Mutations in a minibinder against a DUF503 domain-containing protein

The target, a DUF503 domain-containing protein from Synergistota, had this sequence: MPFWIGVAKCSLRLPYAGSLKERRHIVRSIVDGVRIRFSLSCSDLGPADKWQDAELGFAGAGSSPSELEERLRNLESFLARKEGEGEFETVRFDWEVFAYGDL

The starting binder, 65 residues long, had this one: GVSFDYKPITGEMTLDELLAELAKVYRQKQQGLDRAQSEEEKEEVRRVFKQVAEEFAEQIEKKSQ

Here is the predicted structure of the unmutated complex.
């Protein structure tokens, strides 16, 4: 039986972040919300030297491709809603679900 | 050739660490596809990603049982 993996990458602008500390705060708020709601592993992918940009990676595993797809689509919707709070803008969101063993 | 940068995969990595590292590899796949100048280069990026992703998936599966 296939084992399914979902991955996503999100590119953000943080137009009002004025320091690396402010960037980390915004990113932590996003990451904490995502982990609680979607049970996804999250990574801050940088860049380390520009606090008004952030690339975030997400990944998860499951036994249902439709459940993983729904989870990643719900992640995208969560980011869109959270963007309305004004701390960041989503520039790009890419995701993929694939079967282990069919790679 | 095409290669990705990631931590060596070990049995000591947790499920969360494995998934987080795989997310970094996926970012590199997308960067590689964006930089590619031909379909041949894109196919090479996809092929190498598949090999690396398979290695991660073996360990992720073991941790999920």
């Amino acid at each position: 039986m296939p084992f399914w993996i979902g991955v996503a990458k999100c590119s953000l602008r943080l137009p009002y972040a004025g320091s690396l500390k402010e960037r980390r705060h915004i990113v932590r708020s996003i990451v904490d919300g995502v982990r609680i709601r979607f049970s996804l592993s999250c990574s801050d992918l940088g860049p380390a030297d520009k606090w008004q940009d952030a690339e975030l990676g997400f990944a998860g595993a499951g036994s249902s491709p439709s459940e993983l797809e729904e989870r990643l689509r719900n992640l995208e919707s969560f980011l869109a809603r959270k963007e309305g709070e004004g701390e960041f803008e989503t520039v790009r969101f890419d995701w993929e679900v694939f079967a282990y063993g069919d790679l | 050739g095409v290669s990705f940068d990631y931590k060596p995969i070990t049995g000591e990595m947790t499920l969360d660490e494995l998934l987080a590292e795989l997310a970094k590899v996926y970012r590199q796949k997308q960067q590689g596809l964006d930089r590619a100048q031909s379909e041949e280069e894109k196919e090479e990026v996809r092929r190498v990603f598949k090999q690396v992703a398979e290695e991660f998936a073996e360990q992720i599966e073991k941790k999920s049982q």

The site was a face of the target's beta sheet and the residues bordering it. The binder's first helix lay across target V7 and the stretch from G57 to G60, with K9, L45, E55 and E96 nearby. Its second helix met a hydrophobic, largely aromatic patch formed by target F3, F98, Y100 and L103. All structures and binding outcomes here were computed predictions, and none was measured in an experiment.

The first mutant carried D34->W, and the modelled interface improved. In the first helix, the binder's aspartate had formed a salt bridge with target R92, whereas the tryptophan rested against that same arginine. An aromatic ring can pair favorably with arginine's flat, charged end, which may have outweighed the lost ion pair. This became the best design so far.

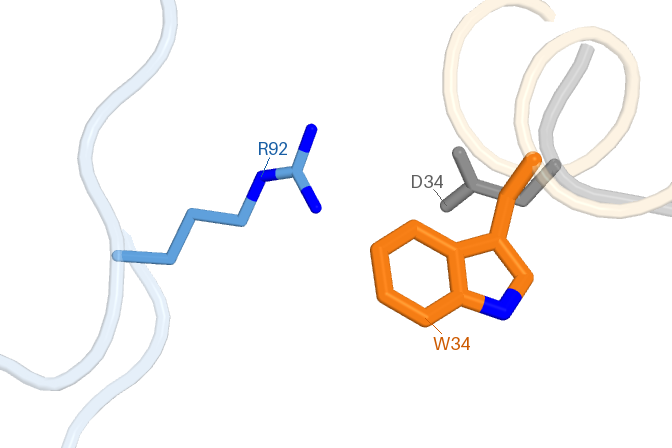
D34->W beside target R92, with the old side chain in gray, the new one in orange and the target in blue. Throughout, dashed lines are the polar contacts of just the one model drawn; the text follows the consensus of the predictions, so the two can differ.

With Y26->W, the modelled interface deteriorated sharply. The binder's tyrosine had reached from the first helix to target V7, A8, K9, D94, W95 and E96, and had hydrogen bonded to the backbone of W95. The mutant could not be placed reliably on the target. Perhaps the larger ring, which also lacks the hydroxyl, did not fit between these neighbors. Tyrosine stayed.

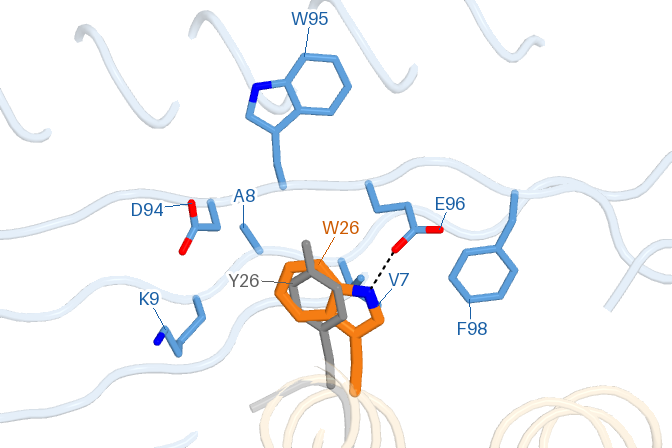
Y26->W among target V7, A8, K9, D94, W95, E96 and F98.

A20->R also caused a large deterioration in the modelled interface and was dropped. This first-helix alanine had only grazed target S41 and S43, and with arginine there was no trustworthy arrangement of the complex. The likely difficulty was space: a small residue can make little contact and still face the target too closely to be replaced by a long one.

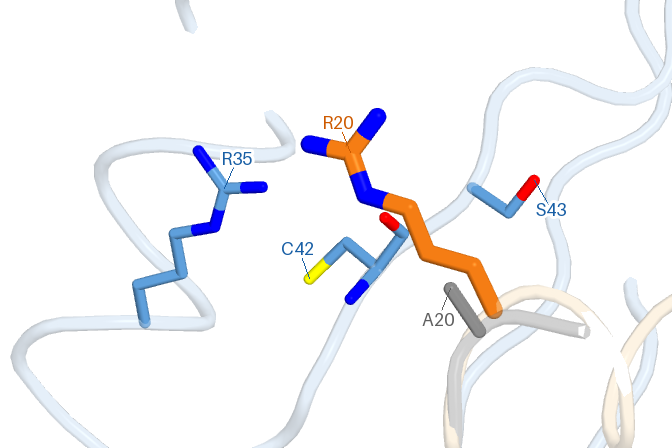
A20->R laid onto the earlier design's pose, near target R35, C42 and S43.

Next came K24->I + Y26->L + R27->W, and the modelled interface deteriorated severely. Binder K24 and R27 had both leaned on target L45. R27 had also touched target K9, hydrogen bonded to the L45 backbone and formed a salt bridge with E55. With these two residues and the well-connected tyrosine replaced, the model found no convincing placement. The damage could not be assigned to one mutation, and all were discarded.

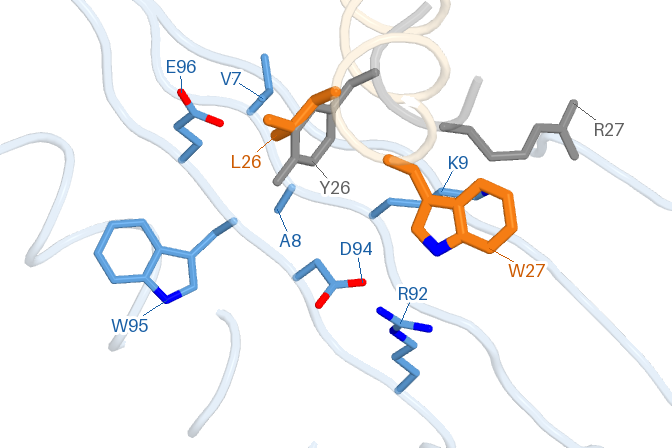
Y26->L + R27->W with target V7, A8, K9, R92, D94, W95 and E96.

After D16->N, the modelled interface deteriorated, so aspartate was retained. Both side chains hydrogen bonded from the first helix to target S41, and the contacts therefore did not explain the difference. Since the two are almost the same shape, the negative charge may have mattered, possibly through attraction to nearby target R35.

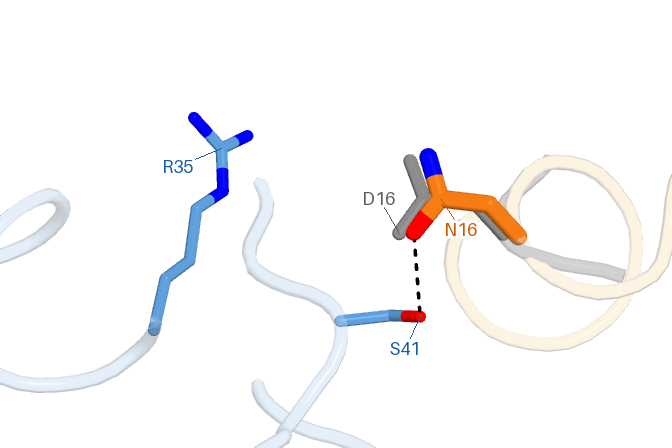
D16->N beside target R35 and S41.

The combination A20->T + A57->L + S64->L improved the modelled interface. In the second helix, binder A57 had touched only target Y100, while leucine reached F3, I5, F98 and L103 as well. Binder L64 met target F3 and A61, where serine had made no lasting contact, and binder T20 merely brushed target S41 to S43. Elsewhere, target I5 exchanged binder L22 for I60, and binder E61 gained a hydrogen bond to target Y100. Fuller coverage of the hydrophobic patch was a plausible reason, though no mutation was isolated. All three were carried forward.

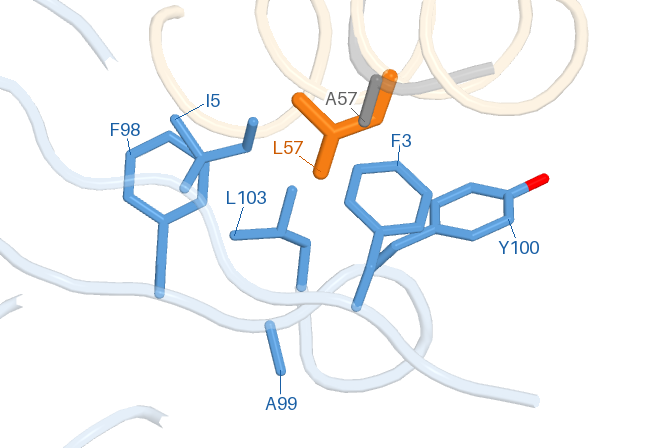
A57->L among target F3, I5, F98, A99, Y100 and L103.

On that background, R27->M + W34->Q + L64->F made the modelled interface deteriorate greatly. Methionine stayed against target K9 and L45 but lacked arginine's salt bridge and backbone hydrogen bond. Glutamine hydrogen bonded to target R92, which tryptophan had not steadily touched in this background, and phenylalanine kept target A61 but lost F3. Binder L22, Y26 and E58 also lost contact with target V7, W95 and Y100, respectively. Such scattered losses suggested a shift of the whole binder, with no clear single cause. The mutant was set aside.

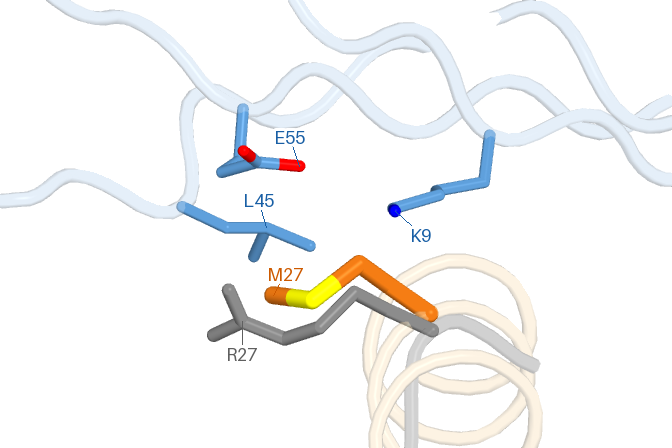
R27->M beside target K9, L45 and E55.

R27->V, made alone, brought a large improvement in the modelled interface. Valine also gave up the salt bridge to target E55 and the hydrogen bond to the L45 backbone, while remaining against K9 and L45. Binder T20 now settled against target S43 and binder Q30 against target K9, although binder L57 lost target L103. A compact hydrophobic side chain may have let the first helix sit closer to the sheet, and arginine's polar bonds were evidently dispensable. This became the best design so far.

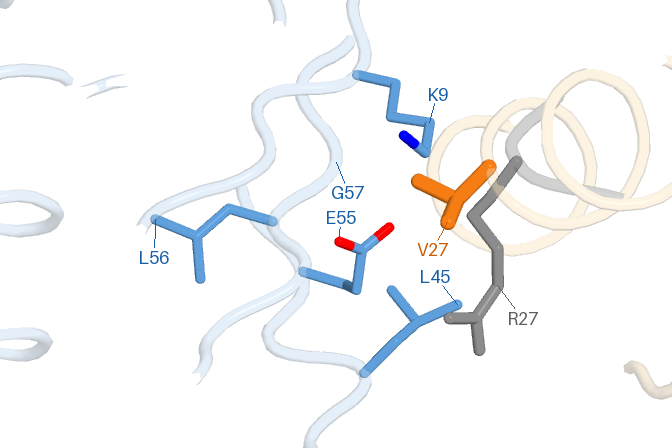
R27->V with target K9, L45, E55, L56 and G57.

With Q30->E + L57->E + E61->R, the modelled interface deteriorated. Binder position 30 still touched target K9 and D94, but now put a negative charge near the acidic D94 and E96. Glutamate at binder position 57 brought charge into the hydrophobic patch, losing target F3 and gaining L103. Binder R61 preserved the earlier contacts with target F3 and Y100. Charge repulsion and the cost of burying a carboxylate were both reasonable explanations, but could not be separated. Nothing was kept.

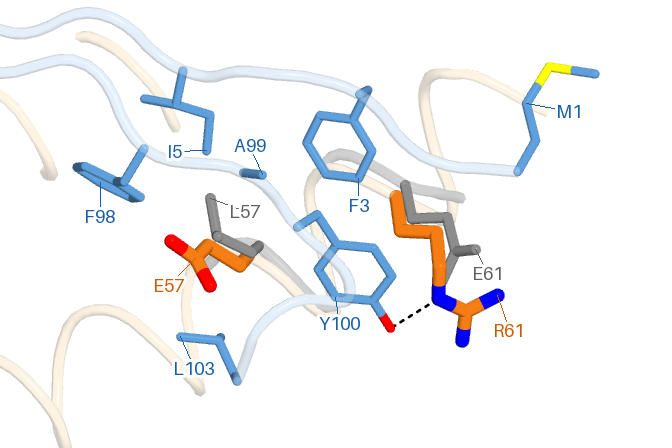
L57->E + E61->R with target residues including F3, I5, F98, Y100 and L103.

L64->V left the modelled interface essentially unchanged. Near the end of the binder's second helix, both leucine and valine touched target F3, so the smaller hydrophobic side chain appeared sufficient. The best design so far kept leucine.

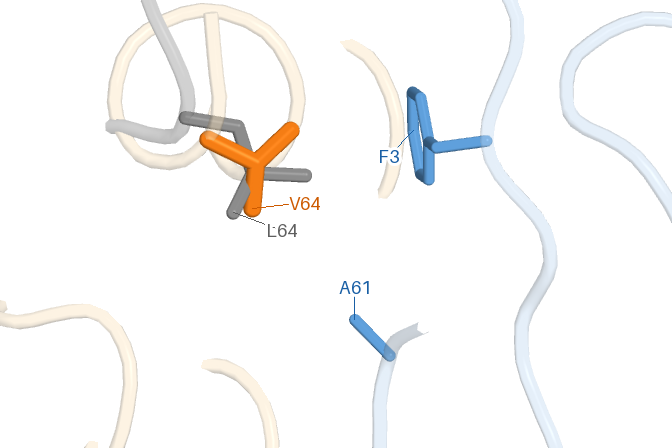
L64->V near target F3 and A61.

Under the reversion W34->D, the modelled interface held steady. Tryptophan's contact with target R92 gave way to the original salt bridge. The earlier advantage of the ring thus seemed to depend on the rest of the binder, which had since changed in both helices. Tryptophan remained in place.

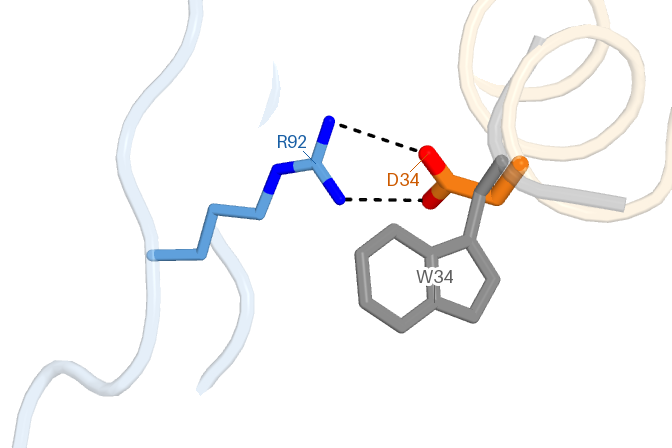
W34->D beside target R92.

K24->T + Q28->V + E54->H led the modelled interface to deteriorate and was not adopted. Threonine kept lysine's contact with target L45 and added a hydrogen bond to S43, while binder position 28 only skimmed target L45 before and after. In the second helix, glutamate had rested on target L103, but histidine made just glancing contact with it and Y100. That loosening may have contributed, although binder L57 regained target L103, and the contacts gave no clear explanation.

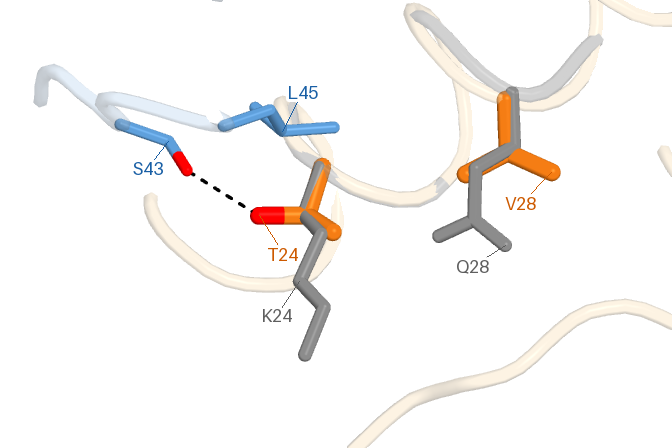
K24->T + Q28->V near target S43 and L45.

For L19->M + A23->I + L64->V, the deterioration of the modelled interface was large. Binder L19 and A23 had lain over target G57 to G60, where the glycines leave the backbone exposed. Their replacements reached further, methionine to target I5, S41 and A61, and isoleucine to L45 and A59. Yet binder T20, K24 and Y26 lost target S43, L45 and A8, respectively, and binder V64 had no stable partner. Because L64->V alone had been neutral, suspicion fell on the first-helix pair, which may have propped the helix away from the sheet. The mutant was rejected.

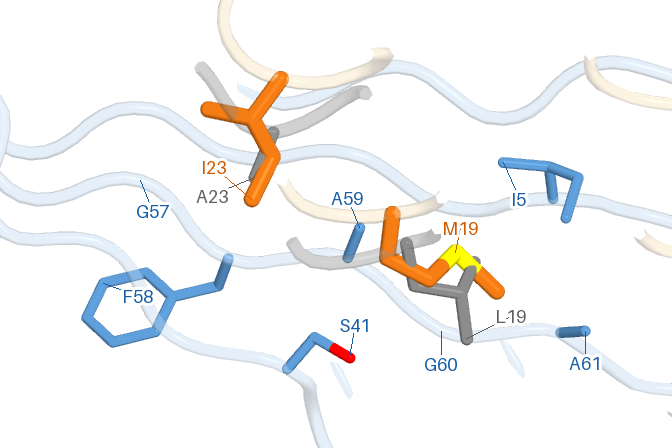
L19->M + A23->I over target I5, S41 and G57 to A61.

E39->P + E54->R + L57->A made no appreciable difference to the modelled interface. Binder position 39 had no regular target contact in either form, and arginine touched target L103 as glutamate had. Alanine retained only target Y100 from leucine's broad footprint, while binder L22 picked up target I5 and binder A53 picked up target L103. Either leucine mattered less than its contacts suggested, or the other changes compensated. The best design so far stayed as it was.

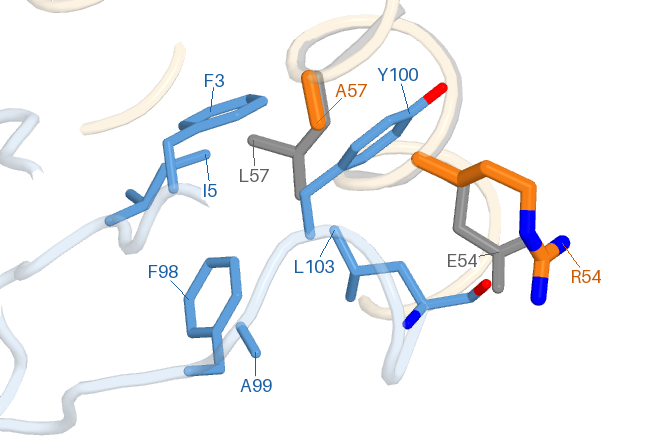
E54->R + L57->A with target F3, I5, F98, A99, Y100 and L103.

With T20->A alone, the modelled interface was again about the same. Threonine's contact with target S43 became a light touch along S41, C42 and S43. Either small residue seemed acceptable at this first-helix position, and the mutant was not taken forward.

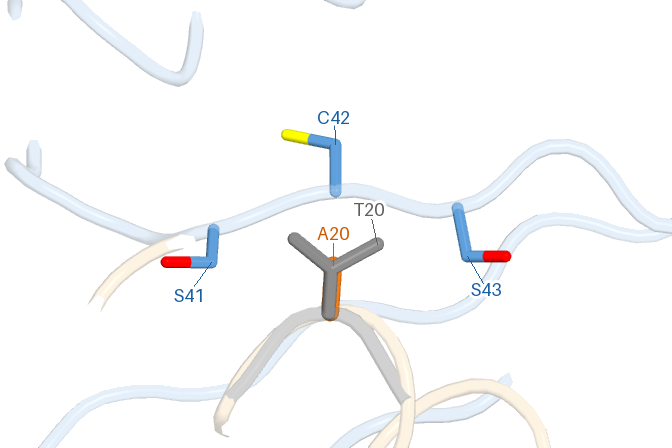
T20->A beside target S41, C42 and S43.

T20->A + F49->W + E54->R produced an improvement in the modelled interface. Alanine again sat lightly near target S43, and tryptophan took over phenylalanine's contact with target F98. Arginine kept target L103, hydrogen bonded to its backbone and also reached Y100. Binder A53 gained target L103, and binder E58 gained a hydrogen bond to target Y100 as binder E61 lost its packing there. Since T20->A alone had been neutral, the second-helix pair probably helped by enclosing the target's C-terminal segment, though neither could be credited individually. This became the best design so far.

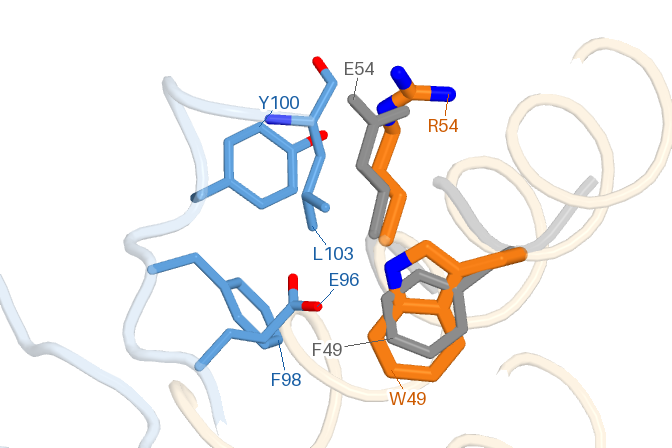
F49->W + E54->R with target E96, F98, Y100 and L103.

Y26->E made the modelled interface deteriorate steeply. Glutamate still touched target V7 and A8, but lost tyrosine's packing against K9, W95 and E96 and placed a negative charge close to E96. Loss of the ring's broad surface, compounded by repulsion, was the likely cause. Tyrosine was retained.

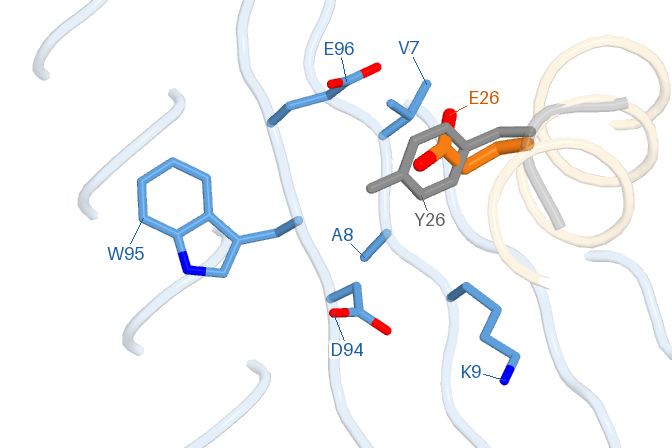
Y26->E among target V7, A8, K9, D94, W95 and E96.

The best design overall differed from the start by R27->V + D34->W + F49->W + E54->R + A57->L + S64->L. Its modelled interface was greatly improved over the starting one and was predicted with confidence.

Its sequence was: GVSFDYKPITGEMTLDELLAELAKVYVQKQQGLWRAQSEEEKEEVRRVWKQVAREFLEQIEKKLQ

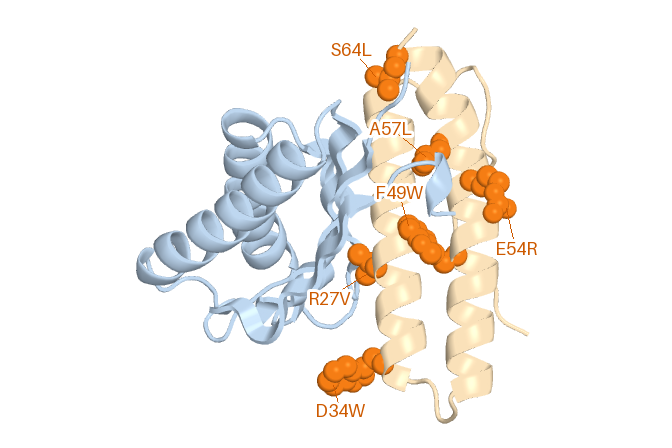
The whole final complex, with the target in pale blue, the binder in pale orange and side chains that differ from the start as orange spheres.

Taken together, the predictions favored a first helix that fitted closely against the target's sheet. That meant tyrosine at binder position 26, spanning target V7 to K9 and W95 to E96, and a compact valine at binder position 27 against target K9 and L45. Binder L19 and A23 covered the stretch from target G57 to G60, and binder position 20 accepted alanine or threonine. Aspartate was preferred to asparagine at binder position 16, where it ultimately paired with target R35 as well as S41. Binder position 34 could meet target R92 with either tryptophan or aspartate.

On the second helix, the predictions favored hydrophobic coverage of target F3, I5, F98 and Y100 by binder W49, L57, I60 and L64, with hydrogen bonds from binder R54 and E58 to target L103 and Y100. That evidence came mostly from combined mutations, and valine served equally well at binder position 64. The predictions disfavored replacing binder Y26 or putting arginine at position 20. Less certainly, they also disfavored longer or bulkier side chains at binder positions 19 and 23, and added negative charge beside target D94 and E96 or within the hydrophobic patch.